# Designing a minibinder for an amino-acid N-acetyltransferase

The target is an amino-acid N-acetyltransferase from Coriobacteriia.

Target sequence: MNDLTHDRQQTNEYSLRKAIATDEQAVRALMHLGGMGLAADWQNATVAVDSNGTLIGYIRIQETSKGPHVAPVAVMPAWQGHGVGRALMQAELEQHHALKLVSRGDAAGFYHALGGTEISFDEISGDLEEDCEHCADRAACQPVAFILTLEATHG

Starting binder sequence: SLSEKEKKKLRKERAKQLIKVMKEFKKKNKGKEMTDEMLDELLDILLNDKEAKKLAKKLGKSDKEFEDIAKSAIIYYFFFPNGEEEVLKQQ

Backbone model:
Amino acid sequence: MNDLTHDRQQTNEYSLRKAIATDEQAVRALMHLGGMGLAADWQNATVAVDSNGTLIGYIRIQETSKGPHVAPVAVMPAWQGHGVGRALMQAELEQHHALKLVSRGDAAGFYHALGGTEISFDEISGDLEEDCEHCADRAACQPVAFILTLEATHG
Amino acid sequence: SLSEKEKKKLRKERAKQLIKVMKEFKKKNKGKEMTDEMLDELLDILLNDKEAKKLAKKLGKSDKEFEDIAKSAIIYYFFFPNGEEEVLKQQ
């Protein structure tokens, strides 16, 4: 049974770790059901896991000629709004110091709240696969390119 | 008309229906690893399950919200320890 409240109480109920080989099928399913394929380097990633070992979040970094890019960050719906996406982003920023990404327009607020700076799509690697890049309904998606830096996210 | 107690009951009923469908799918595909094609097939089966759809509508869920619920159920049921318990907990 779910907890007794609609708003979950979060007191260290999840932890972050590097992705390991046994995560592959859960990550594959998460990516596929989100409309994405599983990248060859899918394991270059951090996962969020609950106290039972259940994968609840995933962030992959794609190294490119224009620097590291987030591709993608995903959080299970039941865990959205609990800070998991922020924690995943911050963990990778500690390692990379700066990260680029393309956000759907309806998610741009999250990246603004993290201190992200909007950038030109010219600064995004042409090798990056993103949700809205290939889509005829780009107007509905309204993608926004961001750079996040470790300095901008410190509060 | 719908109290929080009735909503909790309906969410539990929906979870049990999703589990029933996924359990039958798992039995039918015994010994196979879940492929992308099987994920698509199962999602389609869940999204067209009349009882689960009816319960989602009673709970005020849009088609999109129900789709997200079904996707989460698949992931919890097939890819995590105690998958049936996870589906029930994540309502």

Every structure and binding change here is computed by a model, and none is measured.

## The binder loop at positions 79 and 80

The first mutant combines E33V and F79I, both in binder loops. Glu33 grazes target Gln25, while Phe79 rests against target Gln25, Ala26 and Ala29. True or false: the pair is predicted to bind more weakly than the starting design, our baseline.

Prediction: True, binding weakens. Val33 makes no lasting contact, and Ile79 reaches only Ala26. A branched side chain may cover this helical surface less well than a flat ring, though either mutation could be responsible.

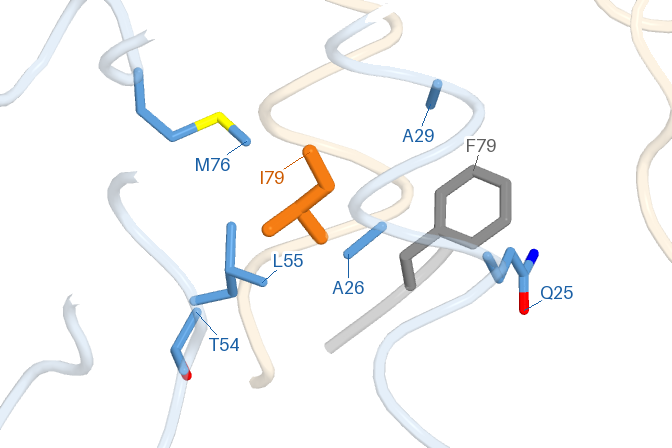
F79I near target Gln25, Ala26 and Ala29, with the old side chain in gray, the new one in orange and target residues in blue. These views use one predicted model apiece and draw its polar contacts as dashes; the text goes by what most predictions agree on, which may be fewer bonds.

F79W puts a larger ring on the same patch of target Gln25, Ala26 and Ala29. Should this mutant be considered a downgrade from the baseline?

Prediction: Yes, a downgrade. Trp79 keeps Gln25 and Ala29 but loses Ala26. Aromatic character alone seems insufficient, and the ring's size probably matters too.

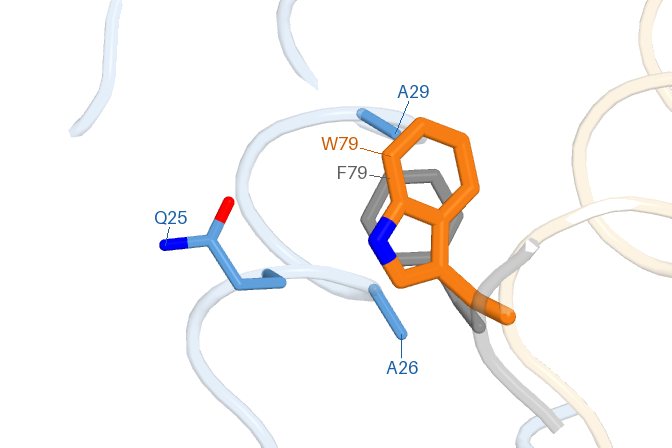
F79W beside target Gln25, Ala26 and Ala29.

F79M and F80L replace both loop rings, the second of which lies against target Ala26, Thr54 and Leu55. Is the pair predicted to strengthen or weaken binding?

Prediction: Weaken it. Met79 preserves the partners of Phe79, but Leu80 retains only Thr54. Reduced coverage at position 80 is a plausible cause, although methionine may also fit less snugly.

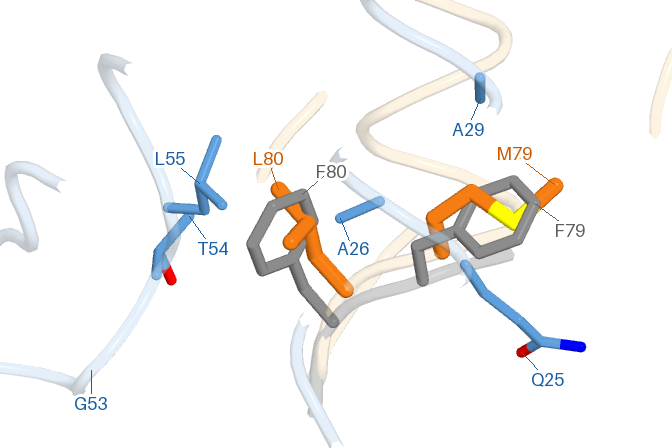
F79M and F80L with target Gln25, Ala26, Ala29, Thr54 and Leu55.

## Binder helices 4 and 5

K71L changes a helix 4 lysine that leans on target Leu33 and hydrogen-bonds to its backbone. True or false: modelled binding becomes weaker.

Prediction: True, and by a wide margin. The model can no longer place the binder reliably. Leucine is hydrophobic but has no side-chain donor, suggesting that the hydrogen bond helps locate this helix.

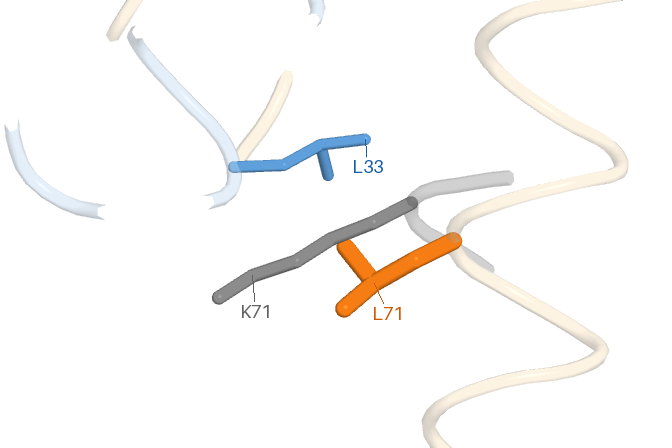
K71L next to target Leu33.

Q90K alters a helix 5 residue that only brushes target Arg8, Ala78 and Trp79. Is this a step down from the baseline?

Prediction: No, essentially a lateral move, and Gln90 stays. Lys90 forms a salt bridge with target Asp50 and lies against Trp79. An exposed ion pair may gain little over contact with water.

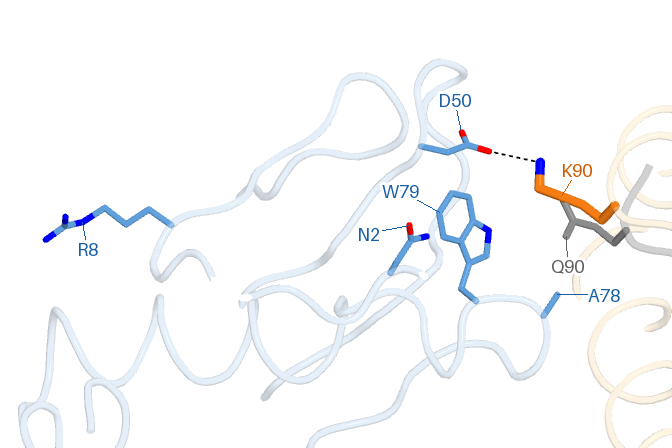
Q90K among target Arg8, Asp50, Ala78 and Trp79.

E86K reverses the charge of a helix 5 glutamate that sits near the similarly negative target Asp50. Should we expect stronger or weaker binding?

Prediction: Neither; it stays about the same, and the baseline stands. Lys86 pairs with Asp50, while target Arg28 gains a salt bridge with binder Asp36 and a hydrogen bond to the backbone of binder Met34. These contacts do not explain the lack of improvement.

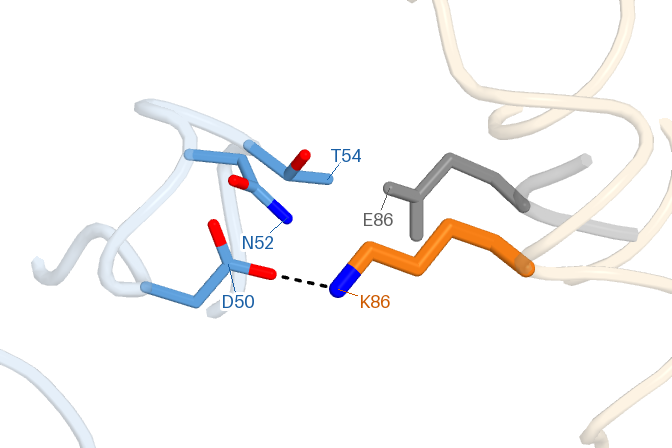
E86K near target Asp50, Asn52 and Thr54.

## Around target His32 and Leu33

D36R changes a residue in binder helix 2 that touches target His32 and hydrogen-bonds to it through its own backbone. True or false: predicted binding weakens.

Prediction: True, it weakens greatly, and no dependable binding geometry emerges. Arginine brings bulk and positive charge near target Arg28, so crowding or repulsion could be responsible.

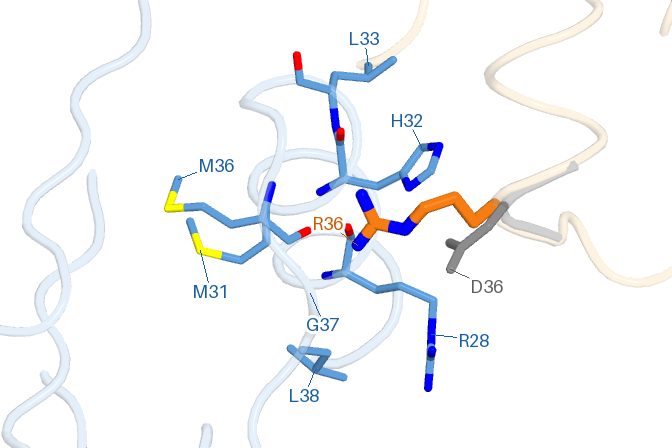
D36R laid onto the earlier design's pose, near target Arg28, His32 and Leu33.

K71W puts a large aromatic group in place of the binder lysine that contacts target Leu33 and its backbone. Does this count as a downgrade?

Prediction: Yes, a severe one, with the binder's placement left uncertain. Tryptophan has a donor, but it is fixed in a rigid ring. Together with K71L, this suggests a need for lysine's flexible reach and polar tip.

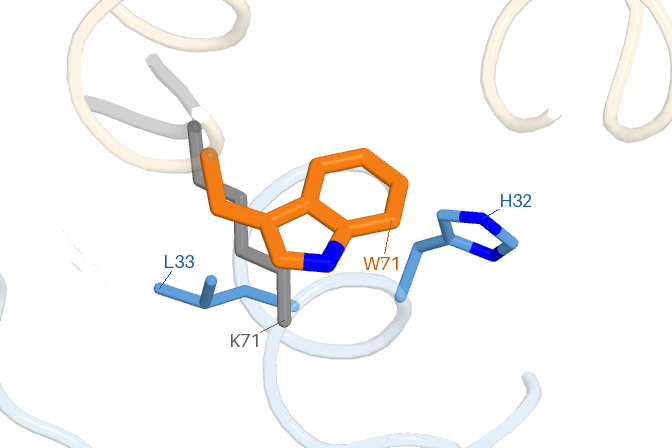
K71W beside target His32 and Leu33.

L39G removes a helix 2 side chain that sits against target Ala29 and His32. Does the model expect binding to strengthen or weaken?

Prediction: Weaken. Gly39 has no stable contact, and the binder shifts. Its Asp36 and Asp40 lose their hydrogen bonds to His32, while Phe79 gains contacts with target Gln25 and His32, and Phe80 with Ala29. Leucine probably holds helix 2 in position, and glycine may also loosen the helix itself.

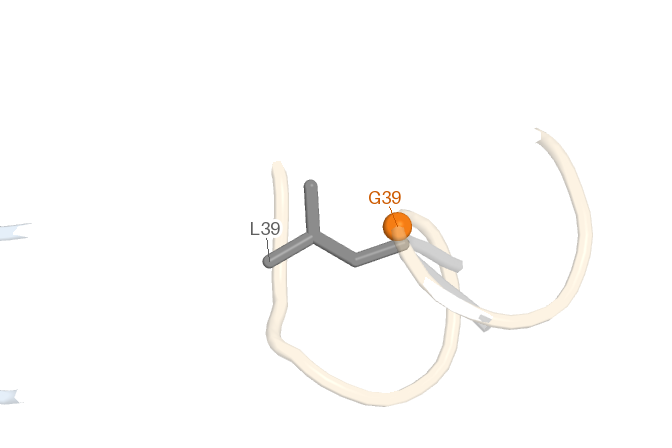
L39G, with the old binder laid onto the new pose and no target residue close enough to draw.

D40Q and Y76F come together. Binder Asp40 touches and hydrogen-bonds to target His32, while Tyr76 in helix 4 meets target Thr54 and Met76. True or false: the pair lowers predicted affinity.

Prediction: True, sharply. The model finds no convincing arrangement for the complex. Losing the carboxylate, the tyrosine hydroxyl or both could matter, and this mutant cannot separate them.

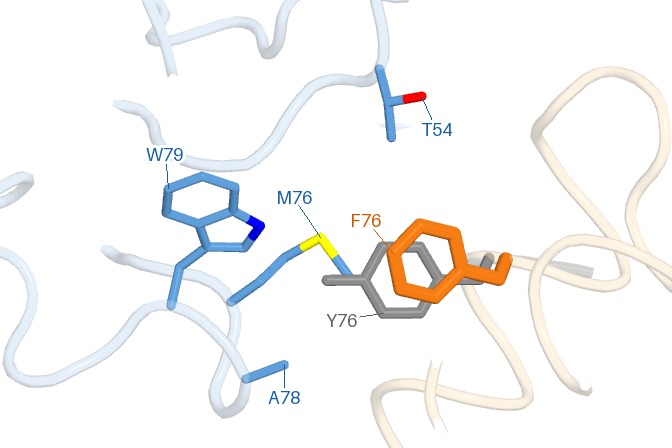
Y76F near target Thr54, Met76, Ala78 and Trp79.

## The target's helical face and the patch around Met76

F79L replaces the binder ring that covers target Gln25, Ala26 and Ala29 with a smaller hydrophobic group. Is the mutant a downgrade?

Prediction: Yes, a large one, with no trustworthy placement of the binder. Every replacement tried here, alone or paired, has fared worse, which points to phenylalanine's particular shape. Why leucine costs the most is unclear.

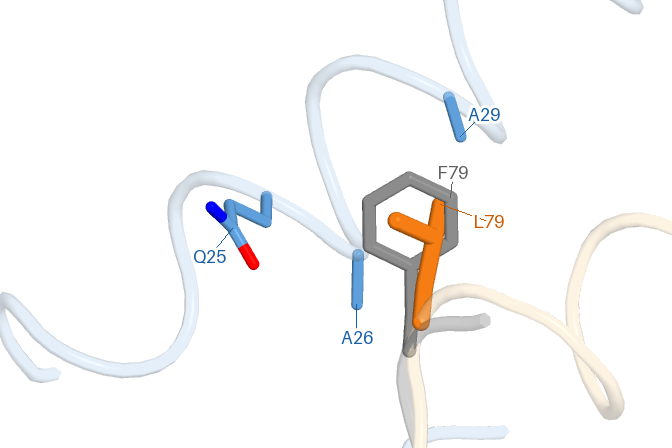
F79L facing target Gln25, Ala26 and Ala29.

S72D changes a helix 4 serine that makes only glancing contact with target Met76 and Pro77. Is it predicted to strengthen or weaken binding?

Prediction: Strengthen it, and S72D enters the baseline. Asp72 nestles against target Met76, Pro77 and Ala78 and hydrogen-bonds to the Ala78 backbone. Binder Phe80 also picks up target Gly53. The carboxylate probably reaches a backbone NH at the start of a target helix, a site well suited to negative charge.

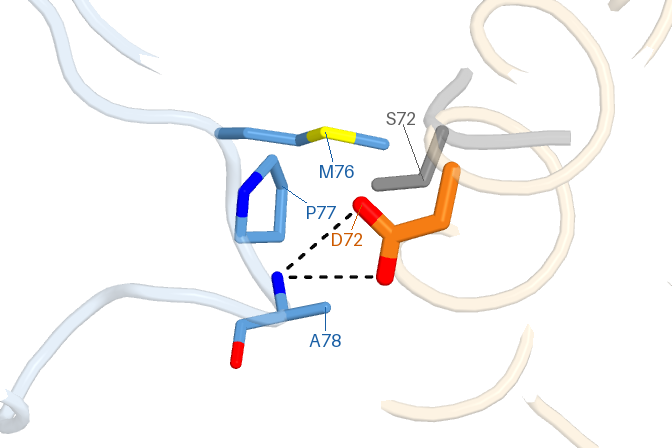
S72D beside target Met76, Pro77 and Ala78.

D36P is next. In this baseline, binder Asp36 touches target Arg28 and His32 and keeps its backbone hydrogen bond to His32. True or false: computed binding becomes weaker.

Prediction: True, much weaker. Pro36 still touches both residues, but the hydrogen bond disappears, as does the contact between binder Phe80 and target Gly53. Proline lacks a backbone NH and restricts the chain, either of which could explain the loss.

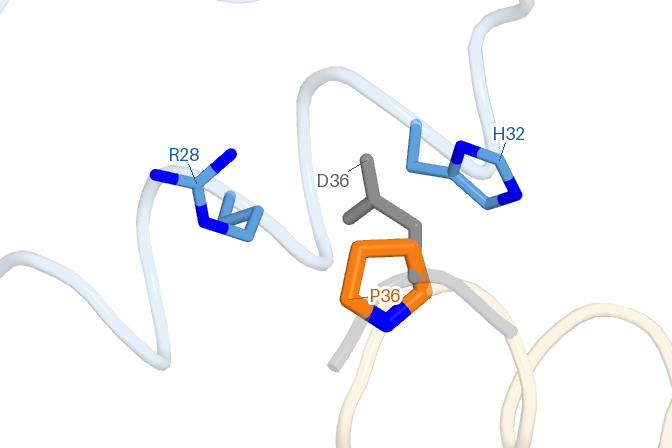
D36P with target Arg28 and His32.

I75V trims one carbon from a helix 4 side chain now in contact with target Leu33 and Met76. Should we regard it as a downgrade?

Prediction: Yes, a steep one, and the model cannot settle on how the proteins meet. Isoleucine probably fills this hydrophobic site so closely that even a small gap is costly.

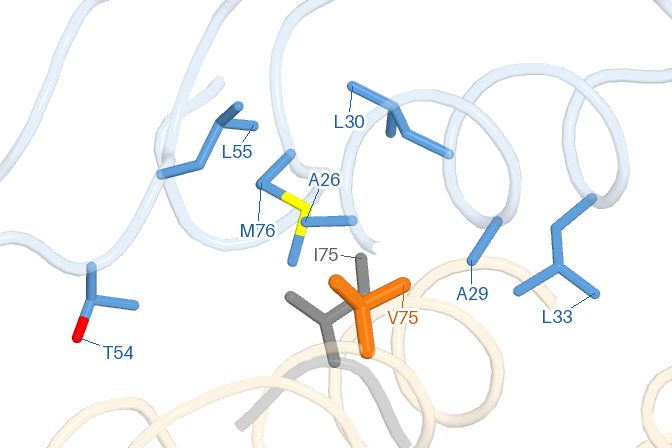
I75V among target Ala29, Leu30, Leu33 and Met76.

## The edges, from target Asn52 to Arg28

E86N changes the binder glutamate near target Asp50, which in this baseline also hydrogen-bonds to target Asn52. Is stronger or weaker binding expected?

Prediction: Stronger, and E86N joins S72D in the baseline. Asn86 hydrogen-bonds to target Thr54 instead. E86K also removed the like charge, without benefit on the earlier baseline, so the fit of a short neutral amide may matter more than charge relief.

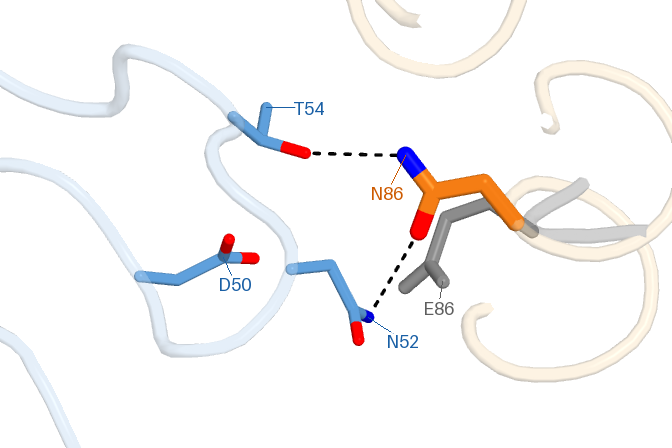
E86N near target Asp50, Asn52 and Thr54.

D36E and F80H arrive together. Binder Asp36 contacts target His32, including through its backbone hydrogen bond, and Phe80 now rests on target Gly53. True or false: the pair weakens predicted binding.

Prediction: False, binding strengthens, and both are carried forward. Glu36 preserves the His32 contacts and reaches target Arg28 to form a salt bridge. His80 stays on Gly53 and hydrogen-bonds to the backbone of target Asn52. A polar ring may suit this loop, but neither mutation is tested alone.

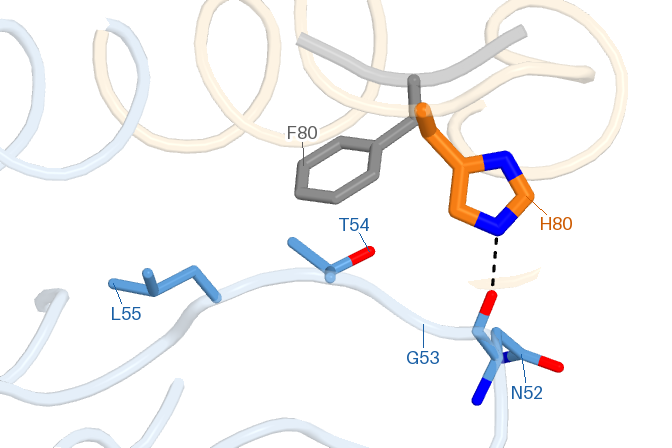
F80H beside target Asn52, Gly53, Thr54 and Leu55.

L43F enlarges a helix 2 residue that just skims target Leu33. Is this a downgrade from the baseline?

Prediction: No, roughly a tie, so Leu43 stays. Phe43 finds no persistent partner, although binder Lys71 gains contact with target Pro77. Position 43 seems too peripheral for extra bulk to help.

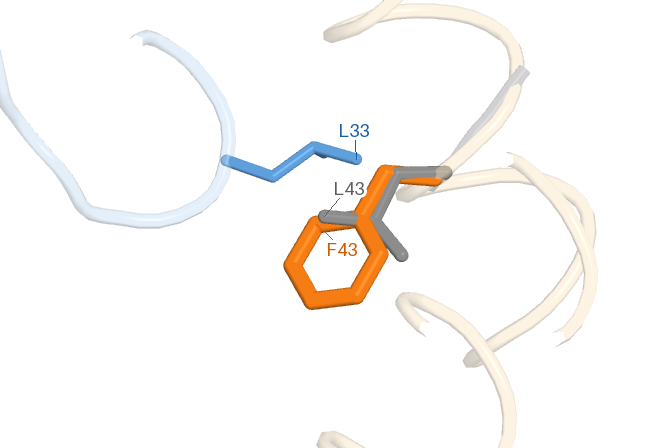
L43F near target Leu33.

E4Q and E36Q neutralize two binder glutamates. Glu4 in helix 1 has no regular target contact, while Glu36 pairs with target Arg28 and contacts His32. Does predicted binding strengthen or weaken?

Prediction: Neither; it barely shifts, and the baseline is kept. Gln4 remains off the interface. Gln36 loses Arg28 but keeps His32 and the backbone hydrogen bond, suggesting that the salt bridge is dispensable.

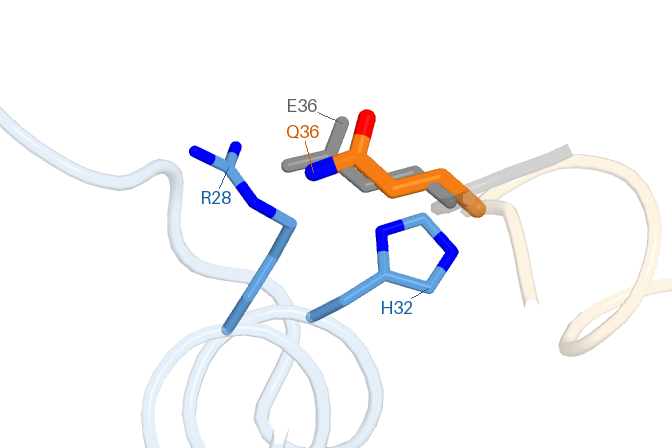
E36Q with target Arg28 and His32.

## The whole interface

The best design carries D36E, S72D, F80H and E86N. Its interface is modelled with confidence, and it is predicted to bind far better than the starting design.

Final binder sequence: SLSEKEKKKLRKERAKQLIKVMKEFKKKNKGKEMTEEMLDELLDILLNDKEAKKLAKKLGKSDKEFEDIAKDAIIYYFFHPNGEENVLKQQ

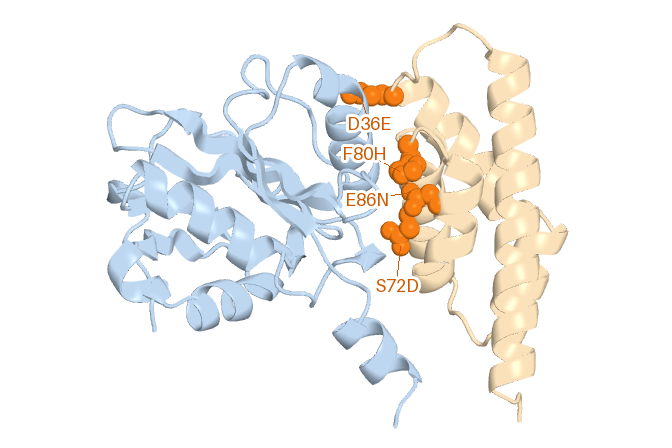
The final complex, with the target in pale blue, the binder in pale orange and side chains that differ from the start as orange spheres.

The predictions favor closely fitted hydrophobic side chains on the target's helical face: binder Leu39 against Ala29 and His32, Ile75 against Leu30, Leu33 and Met76, and Phe79 across Gln25, Ala26 and Ala29. Binder Ile74 also contacts Leu33 but is untested.

Around this core, they favor polar groups that make well-placed hydrogen bonds. Binder Lys71 reaches the backbone of target Leu33, and Asp72 that of Ala78. Position 36 needs to keep its backbone bond to target His32, with glutamate or glutamine serving about equally. Binder Asp40 and Tyr76, which bond to target His32 and Trp79 in the final model, are best retained, though they were only changed together. Along the target's Asn52 to Thr54 loop, the predictions favor a short amide at binder position 86 and, less certainly, histidine at 80.

They disfavor shrinking binder Leu39 or Ile75, replacing Phe79, putting hydrophobic groups at 71, and placing arginine or proline at 36. New salt bridges to target Asp50 and extra bulk at binder position 43 bring no clear predicted gain.